Antibody variants against a Spo0E family protein

The target was an aspartyl-phosphate phosphatase Spo0E family protein from Cyanophyceae. Its site was mostly helical, with a hydrophobic patch bordered by glutamines, arginines and a short loop.

Target sequence: MMRICEIVQQTLKTGYLSIESENQLRLLLQTTKYQLEDLKAFMQLQQSAMTGAVIQESRELRHCVKH

The binder was an antibody Fv, numbered sequentially along each chain.

Starting design: VH: EVQLVQSGAEVKKPGSSVKVSCKASGGIFRDYTISWVRQAPGQGLEWMGGIDGNDGTANYAQKFQGRVTITADESTSTAYMELSSLRSEDTAVYYCARSPTDILDTDDDSYSWGQGTLVTVSS VL: NFMLTQPHSVSESPGKTVTISCTRSSGGSISPFLYWYQQRPGSAPTTVIYRLFNRPSGVPDRFSGSIDSSSNSASLTISGLKTEDEADYYCQSDDFIRRLKVFGGGTKLTVL

Computed backbone of the complex, before any changes:
Amino acid sequence: MMRICEIVQQTLKTGYLSIESENQLRLLLQTTKYQLEDLKAFMQLQQSAMTGAVIQESRELRHCVKH
Amino acid sequence: EVQLVQSGAEVKKPGSSVKVSCKASGGIFRDYTISWVRQAPGQGLEWMGGIDGNDGTANYAQKFQGRVTITADESTSTAYMELSSLRSEDTAVYYCARSPTDILDTDDDSYSWGQGTLVTVSS
Amino acid sequence: NFMLTQPHSVSESPGKTVTISCTRSSGGSISPFLYWYQQRPGSAPTTVIYRLFNRPSGVPDRFSGSIDSSSNSASLTISGLKTEDEADYYCQSDDFIRRLKVFGGGTKLTVL
């Protein structure tokens, strides 16, 4: 299983956070002991998503109009 | 600006039901979970359940399973909580609260509370 | 599932500092999805800390959050206490897997 900081670095490199990777982060943040490095990386990812540098699959799907 | 506005106070008889509404303005309804939290006189905050604005999935605390139904209407940005088989111990203030379902959301406007709805259950 | 334990009450004099703990029972570690709510008498709760450390706009910087991994707890610290800080304080953590929320029992802060 990848560490939080590894998922973050991969996501920042591609600019895209899949639903699968997002769910891995939910699990790791809730069920494991994380180090300060992991928390800092997660906070960087939050900022990148808020500025639009990272595109979230889940957010894109939520904002699509359903028919 | 985010505002959660709840329906007005209610007086109910034991055995009846109550339905409280919570209209959430601001933001995109599908980005949020609306929770229902009650507070009996002199007691703490007690989470009853919540609903995901995106897929309409409702989840309930075990204590309320079977008596509470939480629904949402995306077109009006309104969530509803219905509590059935009311007892005197259900007398409380019922709050709705909004939070993002998105673990990456850092907007401080995403974490807000409604004004509360007093429900009094008496003969 | 887990529980969050808070002291029942704390008190301190104006101008001093108080710390309110929130300890997670069994299983996993304190989550970064932990929140502190202030509730003054007769009022709805308001958020004073979100996601462990963050203050919403309008919350004074004398309110701060921290964690202690060794005791598996989070804390709310209020420095420069004012009489208006007299309130009940609740911690709350998310369970994103089960889509549940867990509230602490609350702490009554008295400012003497």

All structures and outcomes came from comparing computed models, and none was measured. Each round altered the incumbent, the best design up to that point.

Round 1 paired heavy-chain R30S with light-chain S29V. Arg30 lay near the like charge of target Lys66, and Ser29 grazed target Gln30, Thr32 and Lys33. Predicted binding was essentially unchanged, and the start remained the incumbent. Neither new residue made a steady contact, so any relief of repulsion was apparently small or offset.

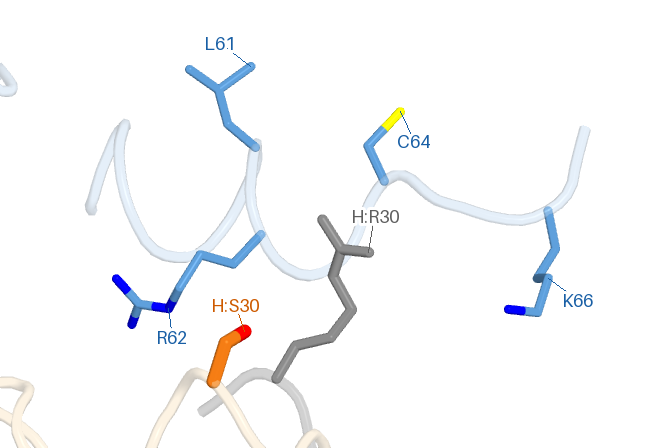
Heavy-chain R30S near target Arg62 and Lys66, with the old side chain gray, the new one orange and the target's residues blue. Dashes in these pictures mark polar contacts in a single prediction; a bond that most other predictions lack is treated as absent in the text.

Round 2 made heavy-chain I28H in CDR-H1, where isoleucine rested against target His63. The variant was predicted to bind much like the incumbent and was not kept. Histidine lay against the same residue, apparently an adequate substitute.

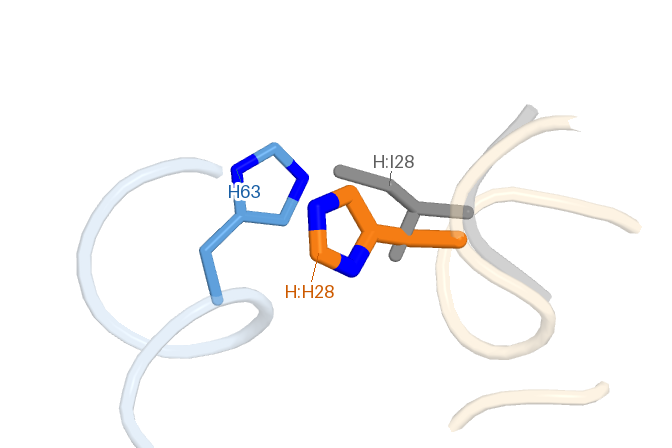
Heavy-chain I28H beside target His63.

Round 3 tried heavy-chain D31Y. The aspartate formed a salt bridge with target Arg62 and a hydrogen bond with His63. With tyrosine, the modelled grip was worse. The ring lay against both residues and kept the hydrogen bond, suggesting that added bulk could not replace the charge pair.

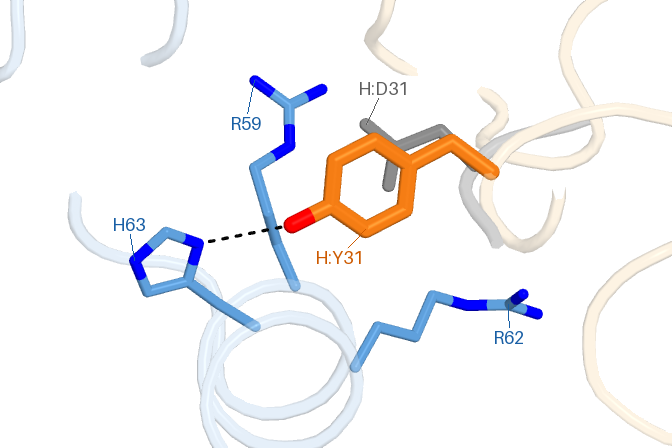
Heavy-chain D31Y with target Arg59, Arg62 and His63.

Round 4 made light-chain D95T in CDR-L3, replacing a hydrogen-bond partner of target Gln30. The complex was expected to form about as readily, and the incumbent stood. Threonine hardly reached Gln30, so that bond was perhaps dispensable, or balanced by contacts that shifted in CDR-H3.

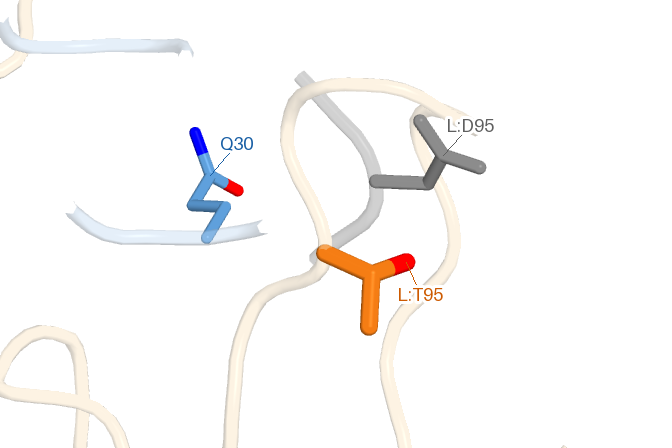
Light-chain D95T beside target Gln30.

Round 5 tried light-chain F96L. Phenylalanine leaned on target Arg26, and its backbone hydrogen-bonded to Gln30. Predicted binding increased, making this the new incumbent. Leucine kept both contacts, while light-chain Pro32 now reached target Phe42. The smaller side chain may have let the light chain settle closer.

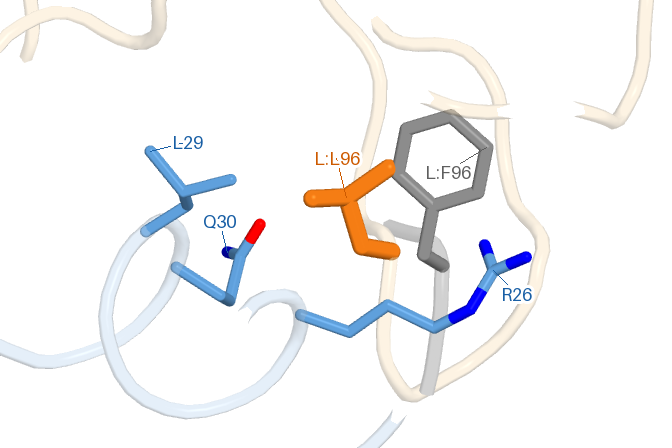
Light-chain F96L with target Arg26, Leu29 and Gln30.

Round 6 made heavy-chain L104I in CDR-H3, where leucine sat among target Leu17, Phe42, Leu45, Gln46, Ala49 and Gln56. The variant was a weaker predicted binder than the incumbent. Isoleucine gained a backbone hydrogen bond to Gln56 but lost Leu17, Gln46 and Ala49. Branching nearer the backbone probably fitted this pocket less well.

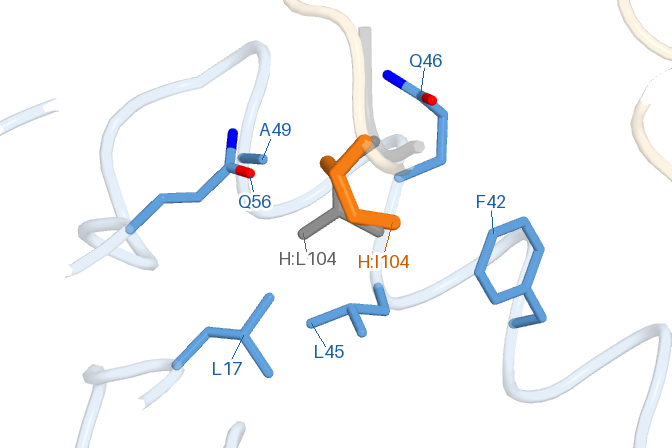
Heavy-chain L104I among target Leu17, Phe42, Leu45, Gln46, Ala49 and Gln56.

Round 7 tried light-chain I97T, at a residue lying against target Leu27 and Gln30. With this change, the computed grip weakened. Threonine only brushed Gln30, and light-chain Leu96 came away from target Arg26. A small polar residue likely covered Leu27 poorly.

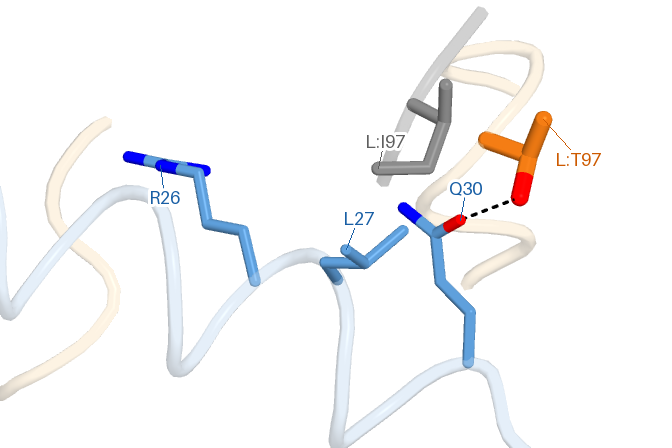
Light-chain I97T with target Arg26, Leu27 and Gln30.

Round 8 made heavy-chain D107Y, where aspartate just reached target Met50. The complex was predicted to form about as readily, so aspartate stayed. Tyrosine settled against Met50, a contact perhaps too peripheral to matter.

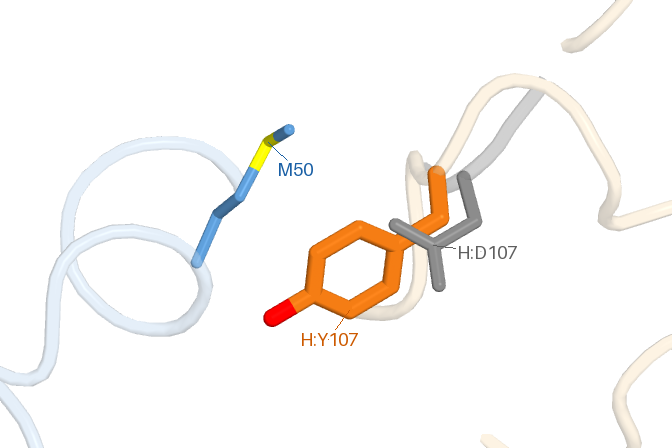
Heavy-chain D107Y beside target Met50.

Round 9 combined heavy-chain L104Y, in the pocket by target Phe42, with light-chain I97V, against target Leu27 and Gln30. Predicted binding fell sharply. Valine kept both partners, whereas tyrosine retained only target Ala49 and Gln56. An oversized ring was the likelier cause, though the changes were not tested separately.

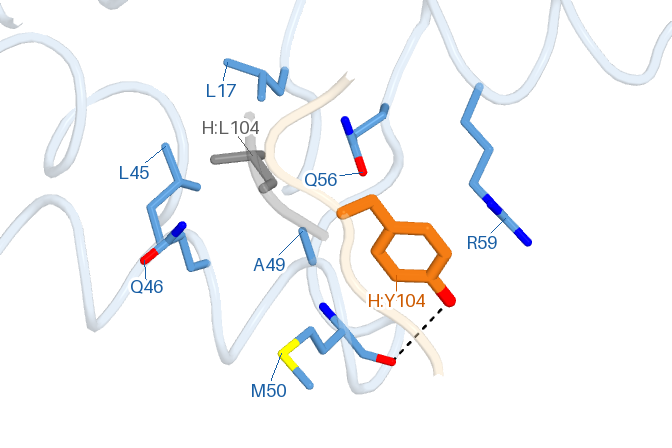
Heavy-chain L104Y with target Leu17, Leu45, Gln46, Ala49 and Gln56.

Round 10 tried heavy-chain T101W, where threonine skimmed target Arg26. The variant was about level with the incumbent in modelled binding and was set aside. Tryptophan lay across target Ser58, Arg59 and Arg62, but Arg62 traded its salt bridges with heavy-chain Asp31 and Asp102 for one with heavy-chain Asp52. Gains and losses plausibly cancelled.

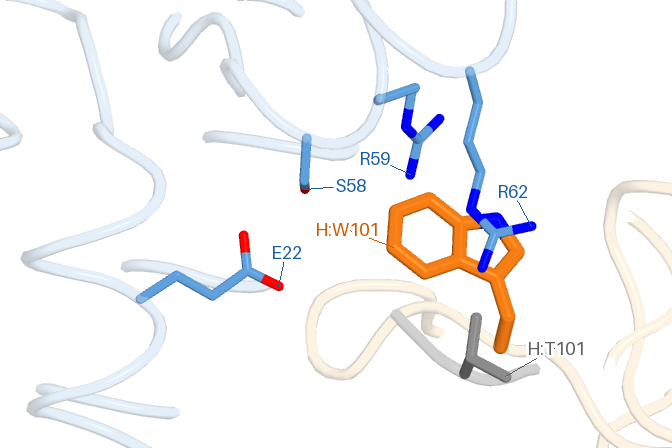
Heavy-chain T101W with target Glu22, Ser58, Arg59 and Arg62.

Round 11 made heavy-chain D109K, at a CDR-H3 position without a consistent target partner. With lysine, the predicted grip improved, and the change was carried forward. Lysine had no consistent partner either, and heavy-chain Asp102 lost a salt bridge to target Arg59, so the contacts did not explain the gain.

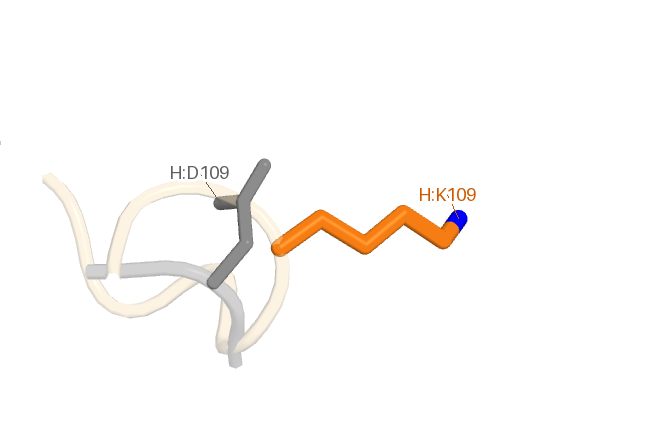
Heavy-chain D109K, with no target residue close enough to draw.

Round 12 joined heavy-chain N54Q and L104Q. Asn54, in CDR-H2, rested on target Arg62, and Leu104 filled the pocket. The complex was expected to form far less readily. Gln54 added a hydrogen bond to Arg62, while Gln104 lost target Phe42, Leu45 and Gln46. A polar amide probably suited the largely hydrophobic pocket badly, although N54Q may have contributed.

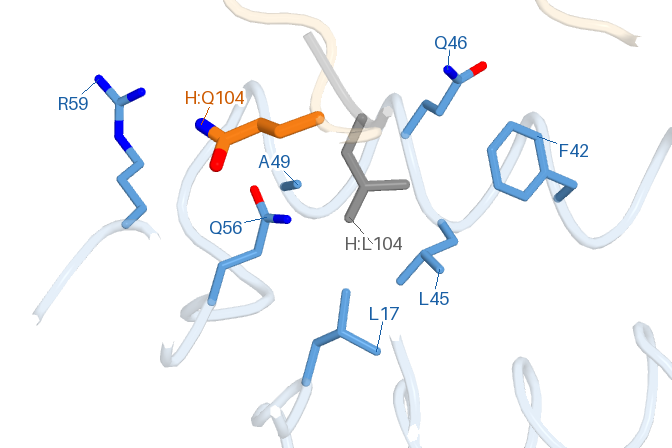
Heavy-chain L104Q among target Phe42, Leu45, Gln46, Ala49 and Gln56.

Round 13 paired heavy-chain I103K and D105Y. Ile103 touched target Glu22, Arg26 and Phe42, with a backbone hydrogen bond to Gln46, while Asp105 grazed target Met50. The predicted decrease in binding was large. Lysine kept only a faint contact with Gln46, and tyrosine lay against target Met50 and Arg59. Losing hydrophobic contact and placing a positive charge near Arg26 could explain this, but neither change was isolated.

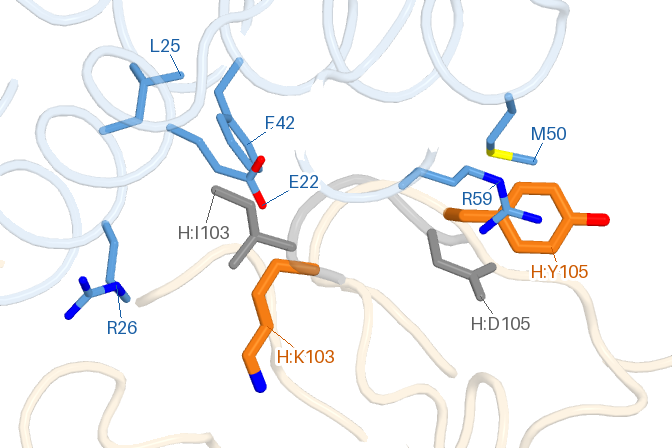
Heavy-chain I103K and D105Y with target Glu22, Arg26, Phe42, Met50 and Arg59.

Round 14 combined heavy-chain T101I with light-chain G28S. Thr101 brushed target Arg26, and Gly28, in CDR-L1, brushed target Thr31 and Thr32. The variant was a stronger predicted binder and became the incumbent. Ile101 only skimmed target Arg26 and Arg62, whereas Ser28 rested on Thr31 and hydrogen-bonded to the target backbone at Gln30 and Thr31. Those bonds offered a plausible reason, but the gain belonged to the pair.

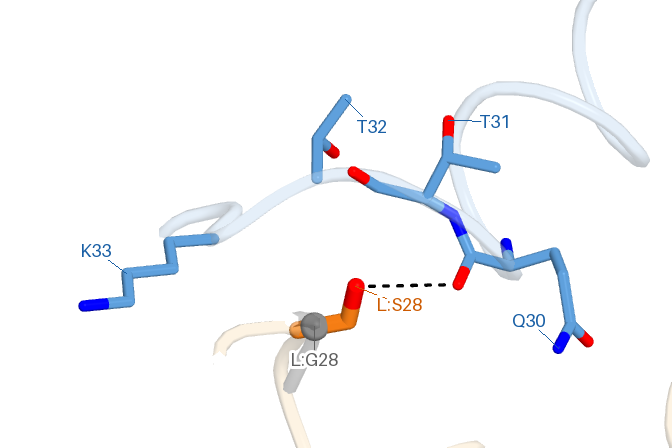
Light-chain G28S with target Gln30, Thr31, Thr32 and Lys33.

Round 15 tried heavy-chain I28N and D107I. Ile28 lay against target His63, and Asp107 just reached target Met50. With both changes, the modelled grip was worse. Asparagine scarcely met His63, and isoleucine found no steady partner. Reduced contact with His63 may have mattered, though the two effects could not be separated.

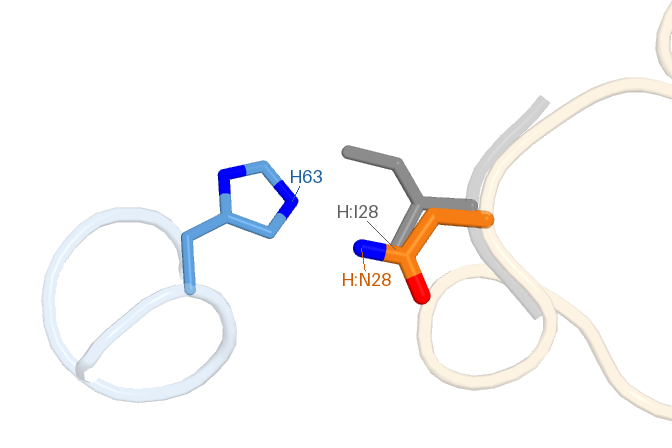
Heavy-chain I28N beside target His63.

Round 16 made light-chain S29H. Serine by then hydrogen-bonded to the target backbone at Thr32 and Tyr34 and leaned on Tyr34. The complex was predicted to form about as readily, so serine stayed. Histidine bonded to the backbone of target Leu29, Gln30 and Thr32 and spread along the loop, but light-chain Ser28 lost its Gln30 bond and its packing against Thr31. The neighbors seemed to compete for one surface.

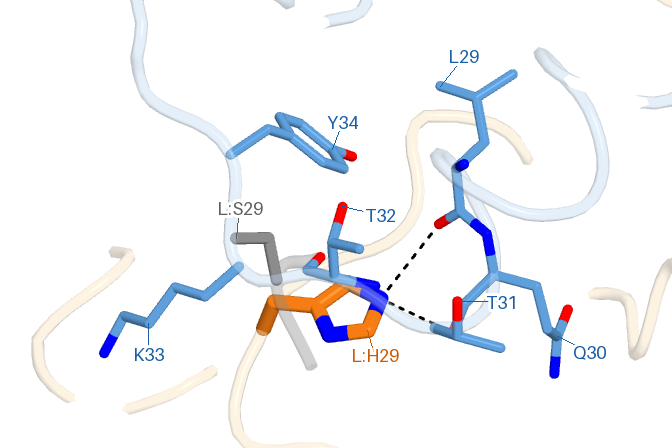
Light-chain S29H along target Leu29 through Tyr34.

Round 17 tried light-chain I97D, where isoleucine now touched target Arg26, Leu27 and Gln30. Predicted binding decreased. Aspartate only grazed Gln30 and formed no salt bridge with Arg26, again suggesting a preference for a nonpolar side chain.

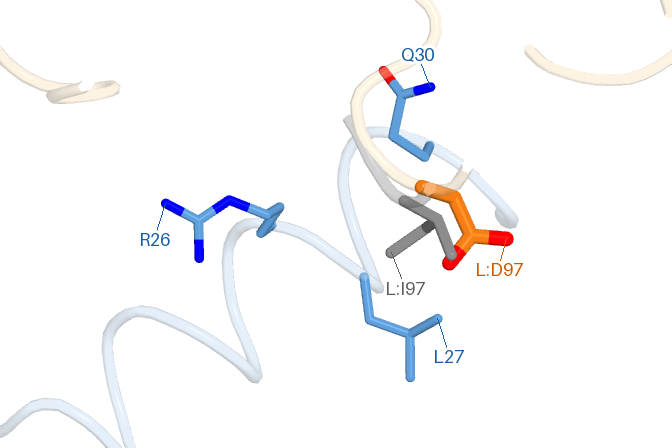
Light-chain I97D with target Arg26, Leu27 and Gln30.

Round 18 joined heavy-chain D102N and L104G. Asp102 paired with target Arg62 and hydrogen-bonded to Gln56, close to the like charge of Glu22, while Leu104 occupied the pocket. The complex was expected to form less readily. Asparagine hydrogen-bonded to target Glu22, Ser58 and Arg62, and glycine made only a backbone bond to Gln56. The emptied pocket, the lost salt bridge or both probably outweighed the new bonds.

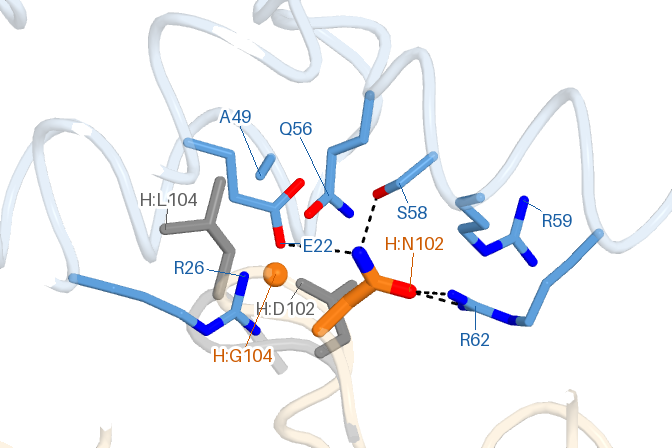
Heavy-chain D102N and L104G with target Glu22, Ala49, Gln56, Ser58 and Arg62.

The best design was the incumbent from round 14, carrying heavy-chain T101I and D109K with light-chain G28S and F96L. It was predicted to bind far better than the start, and its interface was modelled with confidence.

Final design: VH: EVQLVQSGAEVKKPGSSVKVSCKASGGIFRDYTISWVRQAPGQGLEWMGGIDGNDGTANYAQKFQGRVTITADESTSTAYMELSSLRSEDTAVYYCARSPIDILDTDDKSYSWGQGTLVTVSS VL: NFMLTQPHSVSESPGKTVTISCTRSSGSSISPFLYWYQQRPGSAPTTVIYRLFNRPSGVPDRFSGSIDSSSNSASLTISGLKTEDEADYYCQSDDLIRRLKVFGGGTKLTVL

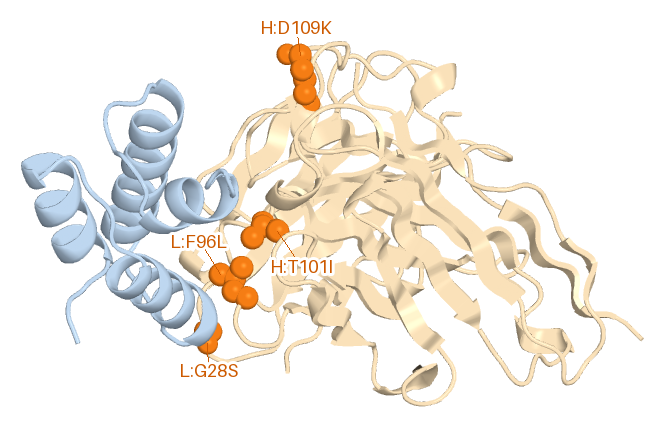
The final complex, with the target pale blue, the binder pale orange and side chains that differ from the start as orange spheres.

The predictions favored an aliphatic center in CDR-H3, with heavy-chain Leu104 in the pocket lined by target Phe42, Leu45 and Ala49, and heavy-chain Ile103 against target Arg26 and Phe42. Light-chain Pro32 and Phe33 extended that hydrophobic contact, though neither was varied. Along target Arg26, Leu27 and Gln30, the models preferred leucine to phenylalanine at light-chain position 96, and isoleucine to polar residues at 97. At the edges, they favored acidic partners for target Arg62, most clearly heavy-chain Asp31, and possibly a small hydrogen-bonding residue at light-chain position 28. They also preferred heavy-chain Lys109, for no evident contact reason.

The changes to avoid, by these predictions, were tyrosine at heavy-chain 31, threonine or aspartate at light-chain 97, and probably lysine at heavy-chain 103. Every variant that replaced heavy-chain Leu104 fared worse, even with isoleucine, and larger rings at heavy-chain 101 and 107 or light-chain 29 added contact without improving predicted binding.